**Scientist:** The target is acyl carrier protein from Strongyloidea.

Target sequence: MAMLQEELTETTVEDKLRRLTTFFTSKSFDEIDMSFDLNADINVDRGYFLEMMSGALTFHFGIETDASTLESFQTLGDIAEYINSRQ

Starting binder: SLEEDAIERFRRLLAEARRRRRPAIEFQFPPSATVEEARAIAERIQEEFPPYLRGATLDRIADGGLGALFFLERQ

Predicted starting complex, target first:
Amino acid sequence: MAMLQEELTETTVEDKLRRLTTFFTSKSFDEIDMSFDLNADINVDRGYFLEMMSGALTFHFGIETDASTLESFQTLGDIAEYINSRQ
Amino acid sequence: SLEEDAIERFRRLLAEARRRRRPAIEFQFPPSATVEEARAIAERIQEEFPPYLRGATLDRIADGGLGALFFLERQ
């Protein structure tokens, strides 16, 4: 039974990123904050994670990006700043 | 119907995503779909295809309509 998470209410960029990260990794929502290290803390292939995240950012935020652009970021918070700067 | 058309479209997207080993499916609902219709469709998709899906998020998309990301099981 797959989980359906509705983000239709006023959910912050930060909380949306945390939710996406729970789907890409084995971490729980409470384990993830903006200091989450995109190298040390992910338990999946980094290229896989960045590809997944780039697609989600384009789909929900309309940000034209790709995995190679995200390669330069160190933390989930860096991604959040990127989103906020481009909205 | 709206639901039947959506399920058939998802089935085609799933086949392609599996062929290309994509990690997720970006699914846009018709502009006429209400939140309740989109929710029902997303829930129906998760009931129809459970071995392939880890879960989904339902949210607004960039153009203001409704969309879902369906996350595929890793292989």

**Colleague:** All structures and binding outcomes here are computer predictions, not measurements.

**Scientist:** What does Q28N+Q46R+R54S do to the binder?

**Colleague:** Gln28 rests on target Phe59, while Gln46 and Arg54 hydrogen-bond to the target backbone at Met3 and Phe23. The mutant scores far below the start. No reliable pose emerges, and no single mutation can be blamed.

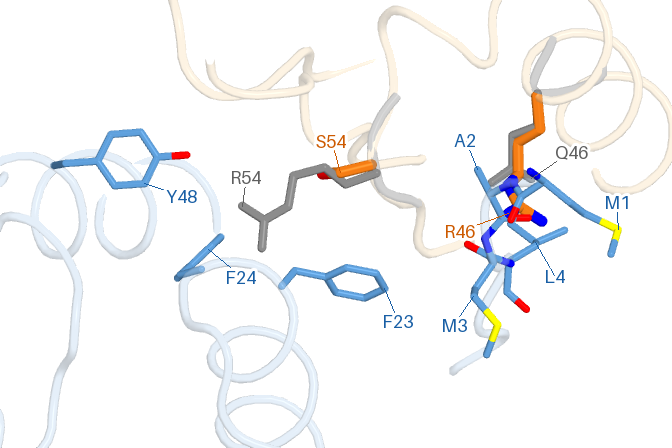
R54S and Q46R overlaid on the earlier pose, old side chains gray and new orange, with target Met3 and Phe23 in blue. Each close-up shows one of several predicted models, with close polar atoms joined by dashes; the text counts only contacts that most of the models share.

**Scientist:** And G67Q, in strand 3?

**Colleague:** Gly67 grazes target Phe59 and His60. Glutamine is predicted to weaken binding greatly. The docking becomes uncertain, perhaps because a side chain has no room here.

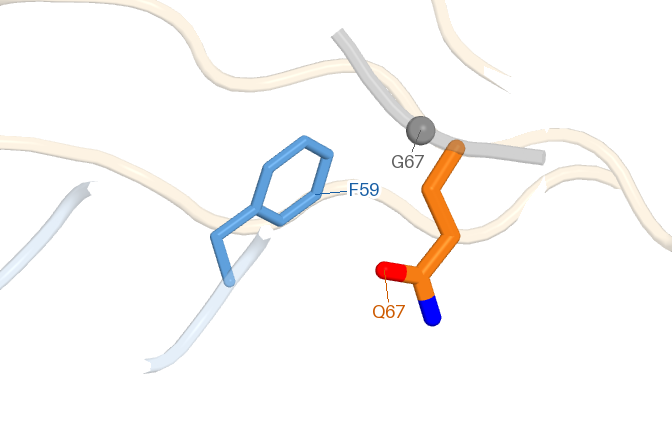
G67Q beside target Phe59.

**Scientist:** What about G55F+T57W, in strand 2?

**Colleague:** Gly55 skims target Ala2, Met3 and Phe23, and Thr57 lies against that phenylalanine. The pair is inferior by the score, with no dependable pose. Two bulky rings may crowd the interface.

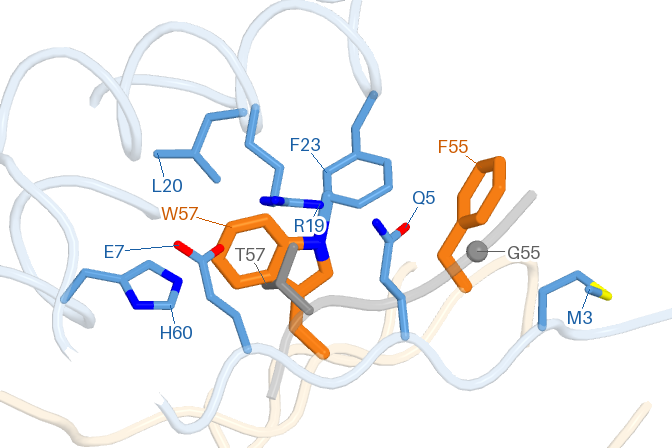
G55F and T57W near target Met3, Leu20 and Phe23.

**Scientist:** How does L58Y+F71V+R74F fare?

**Colleague:** Leu58 pairs with the target backbone at Gln5 and Glu7, Phe71 covers target Phe23, Phe24 and Met52, and Arg74 brushes target Val44 and Tyr48. The combination is predicted to be very damaging. Its placement is unresolved, possibly because resized side chains spoil the packing.

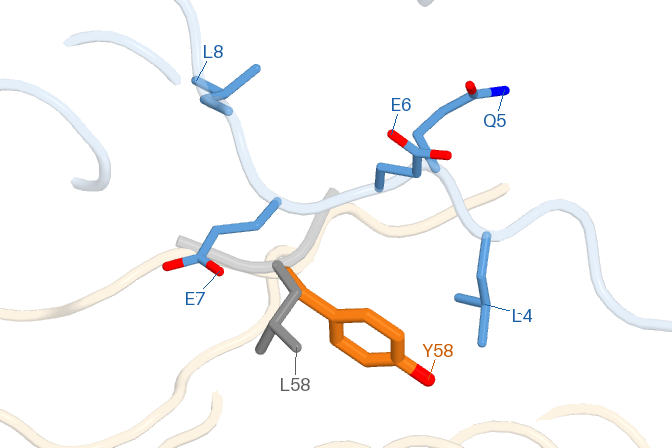
L58Y alongside target Leu4 through Leu8.

**Scientist:** And R54P alone?

**Colleague:** It replaces the strand 2 arginine bonded to target Phe23's backbone, and scores below the start. No convincing complex appears. Proline lacks an amide hydrogen and may distort the strand.

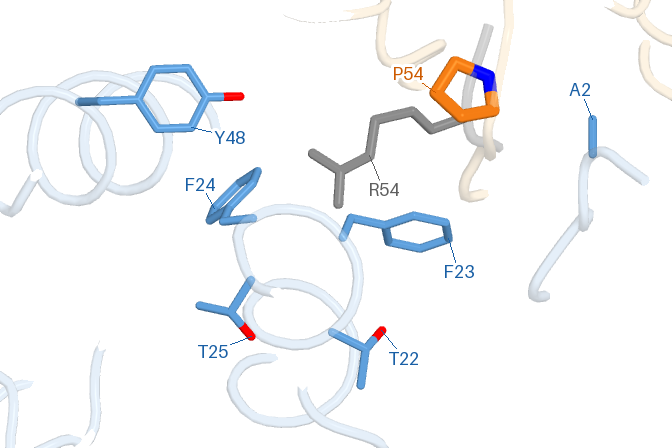
R54P near target Phe23, Phe24 and Tyr48.

**Scientist:** What about R54V+F71L+R74M?

**Colleague:** The original residues face the target's patch around Phe23, Phe24 and Tyr48. The mutations are predicted to be tolerated, scoring about level, so the start remains the working design. Leu71 keeps both phenylalanines but loses target Met52, Val54 lacks the hydrogen bond, and Met74 makes no lasting contact. Apparently neither arginine is essential.

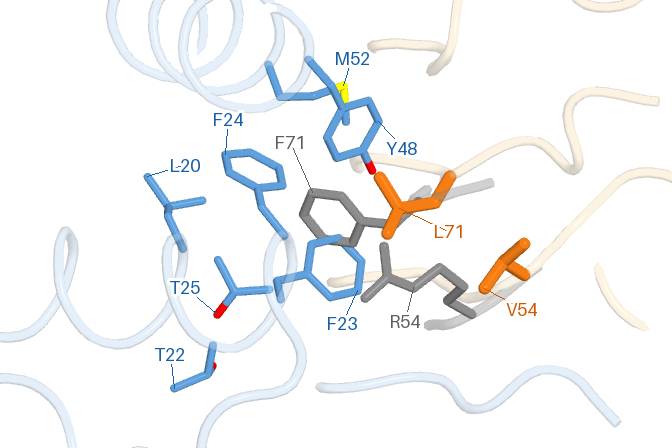
F71L and R54V with target Phe23, Phe24 and Met52.

**Scientist:** And D59P+L69A?

**Colleague:** Asp59 forms a salt bridge with target Lys16, and Leu69 leans on target Ala56 and Phe59. This mutant is far inferior by the score and has no trustworthy pose. Lost charge pairing, a kinked strand or reduced hydrophobic contact could each contribute.

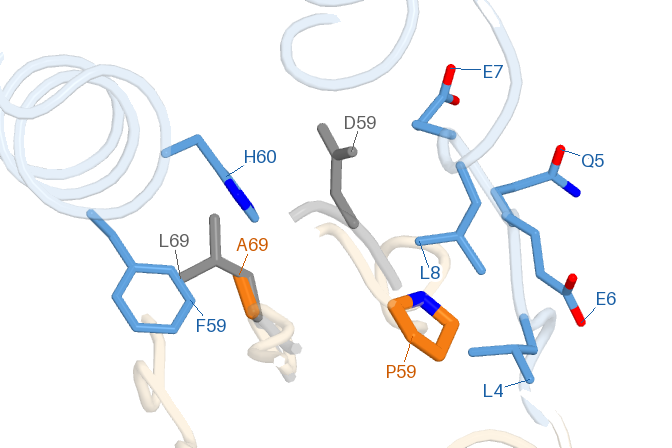
D59P and L69A overlaid on the earlier pose, near target Glu7, Phe59 and His60.

**Scientist:** What does F27N do in strand 1?

**Colleague:** Phe27 hardly reaches target Phe59. The mutant scores far below the working design, and its docking is uncertain. So slight a contact cannot explain that; the ring may support the binder's own fold.

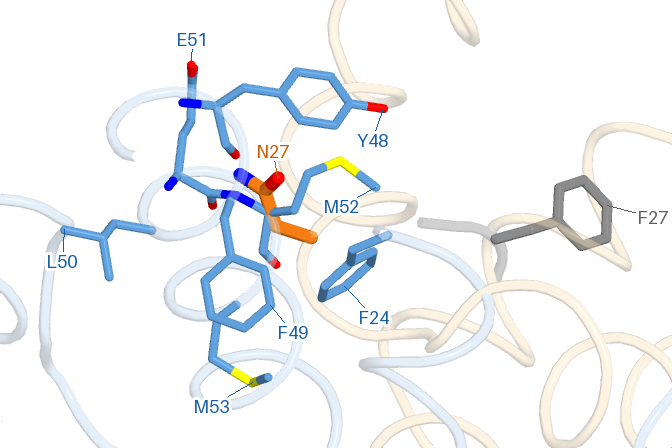
F27N overlaid on the earlier pose, with target Phe24, Tyr48 and Met52.

**Scientist:** And next door, E26L?

**Colleague:** Glu26 lies against target Phe59. Leucine is predicted to weaken binding sharply. Although it might seem a natural partner for a ring, no reliable pose emerges, and the contacts offer no explanation.

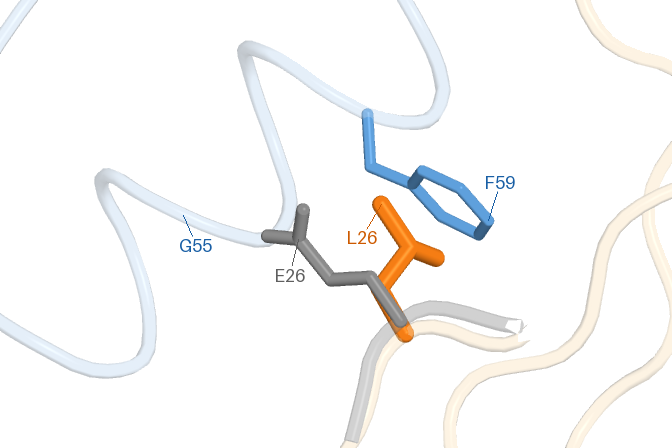
E26L overlaid on the earlier pose, near target Gly55 and Phe59.

**Scientist:** How about P50S+A62P?

**Colleague:** Pro50, in helix 2, has no consistent target contact, while loop residue Ala62 shares a backbone hydrogen bond with target Phe59. The pair is predicted to be advantageous and becomes the working design. Pro62 trades that bond for contact with target Gly62, and Ser50 grazes target Ala2. Binder Arg54 and Thr57 gain hydrogen bonds to target Tyr48 and His60, respectively. Proline may steady the loop, though neither mutation is tested alone.

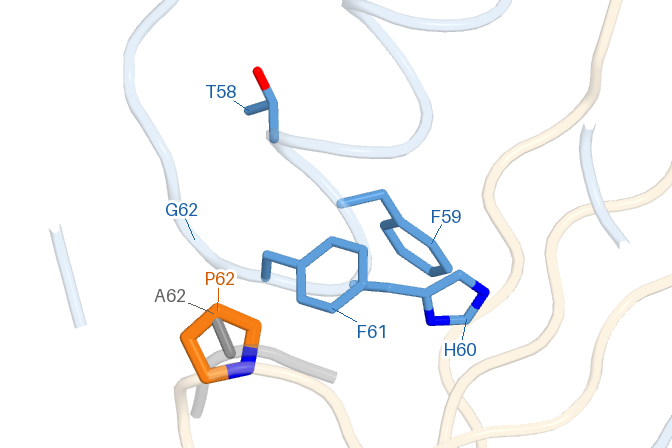
A62P beside target Phe59 through Gly62.

**Scientist:** From there, what does R60E+F71W+R74E do?

**Colleague:** Arg60's backbone bonds to target His60, Phe71 sits among target Leu20, Phe23, Phe24 and Met52, and Arg74 now rests on target Tyr48. The mutant scores far below the working design. Glu60 and Trp71 preserve their contacts, but Glu74 loses the tyrosine. Swapping two positive charges for negative ones may also repel this acidic target.

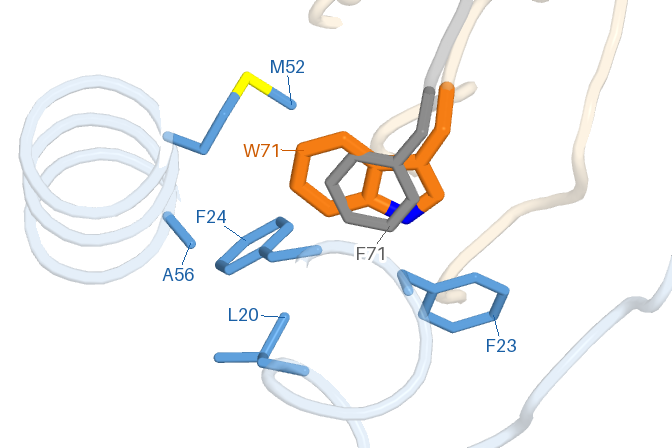
F71W among target Leu20, Phe23, Phe24 and Met52.

**Scientist:** And D59G by itself?

**Colleague:** Asp59 touches target Glu7 and His60 besides pairing with target Lys16. Glycine is predicted to be highly damaging, leaving the complex unresolved. It removes the salt bridge and probably loosens strand 2.

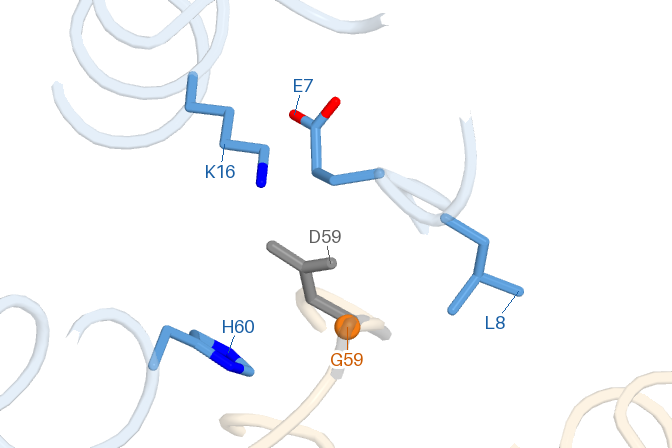
D59G overlaid on the earlier pose, near target Glu7, Lys16 and His60.

**Scientist:** What about A24T+T57I+I61T?

**Colleague:** Ala24 just reaches target Met52, Thr57 touches target Phe23 and bonds to His60, and Ile61 meets target Phe59. Superior by the score, this mutant is carried forward. Thr24 settles against the methionine, Thr61 keeps its partner, and Ile57 exchanges the hydrogen bond for contact with target Glu7 and Leu20 alongside Phe23. Isoleucine suits strands and may fill this hydrophobic patch better, but its share of the gain is unknown.

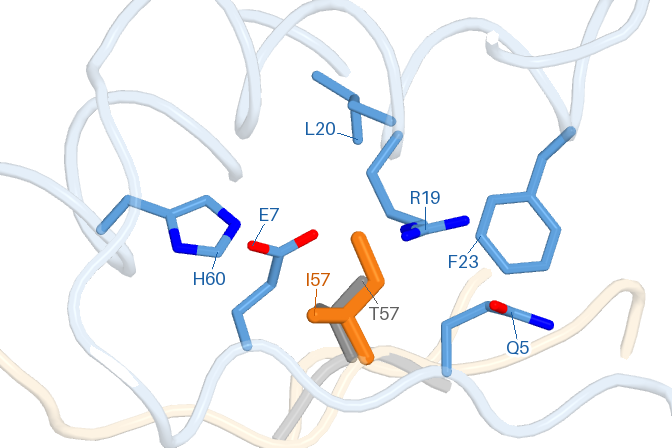
T57I with target Glu7, Leu20, Phe23 and His60.

**Scientist:** How does G55P fare?

**Colleague:** Gly55 lightly contacts target Met3 and Phe23. Proline is predicted to weaken binding substantially. It presses against the methionine, while binder Ile57 and Phe71 lose target Leu20, suggesting that the strand shifts off the hydrophobic patch.

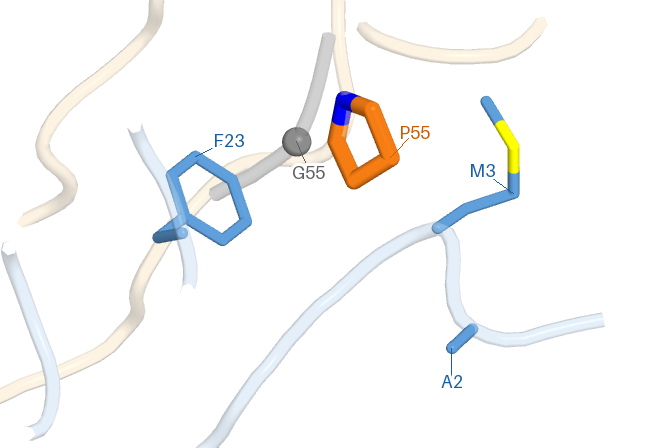
G55P near target Ala2, Met3 and Phe23.

**Scientist:** And Q46A, in helix 2?

**Colleague:** Gln46 hydrogen-bonds to target Met3's backbone. Alanine is predicted to strengthen binding and joins the working design. The bond disappears, but binder Leu53 gains contact with target Met3, and binder Ala56 with target Leu4. A smaller side chain may let the target's N-terminal segment nestle closer.

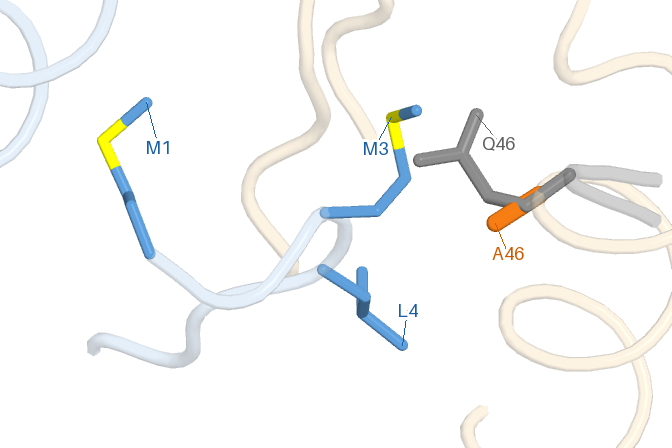
Q46A beside target Met1, Met3 and Leu4.

**Scientist:** What does A56I do?

**Colleague:** Binder Ala56 pairs with the target backbone at Met3 and Gln5 and touches Leu4. The mutant scores about level and is not kept. Ile56 retains those interactions and adds packing against the methionine, suggesting that backbone pairing matters more here than side-chain size.

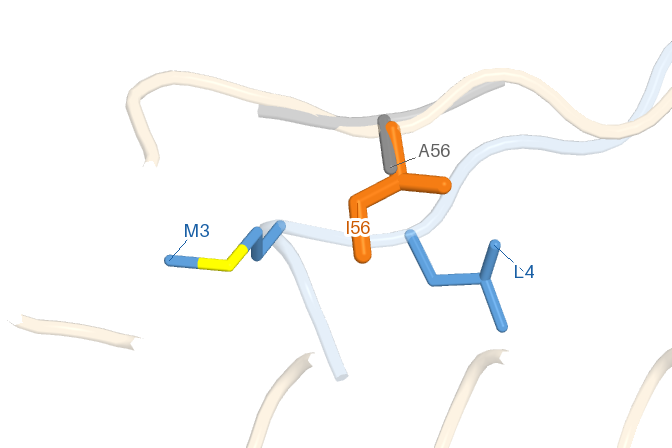
A56I beside target Met3 and Leu4.

**Scientist:** Which design is best overall?

**Colleague:** The one carrying A24T+Q46A+P50S+T57I+I61T+A62P, which scores far above the start and has a confidently predicted interface.

Final binder: SLEEDAIERFRRLLAEARRRRRPTIEFQFPPSATVEEARAIAERIAEEFSPYLRGAILDRTPDGGLGALFFLERQ

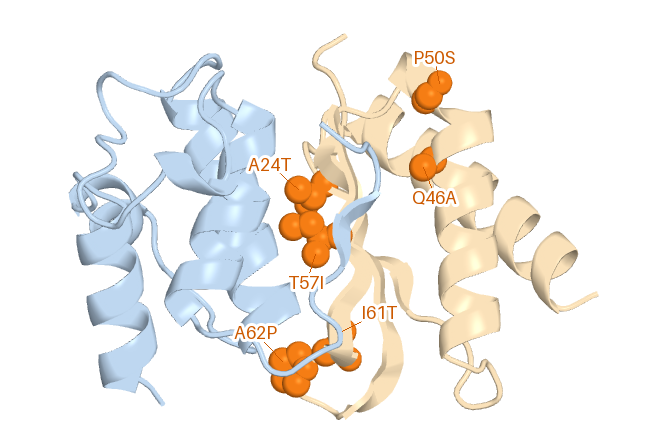
The final complex, target pale blue and binder pale orange, with side chains that differ from the start as orange spheres.

**Scientist:** So what does this target want from a binder?

**Colleague:** The predictions favor an undistorted strand 2, with binder positions 56 and 58 pairing with the target backbone at Met3, Gln5 and Glu7, and binder Asp59 forming a salt bridge to target Lys16. They favor hydrophobic side chains over the target's helices: Ile57 on target Leu20 and Phe23, phenylalanine or perhaps leucine at 71 on target Phe23 and Phe24, and Leu69 on target Phe59. Around that core, they favor a small alanine at binder position 46 and, as parts of combined changes, Thr24, Thr61 and Pro62.

They also favor keeping the binder's Glu26, Phe27, Gly55 and Gly67. Avoid proline at 54 or 55 and losing Asp59. Bulky rings at 55 and 57, or glutamates at 60 and 74, also look unfavorable, though that evidence comes only from combined mutations.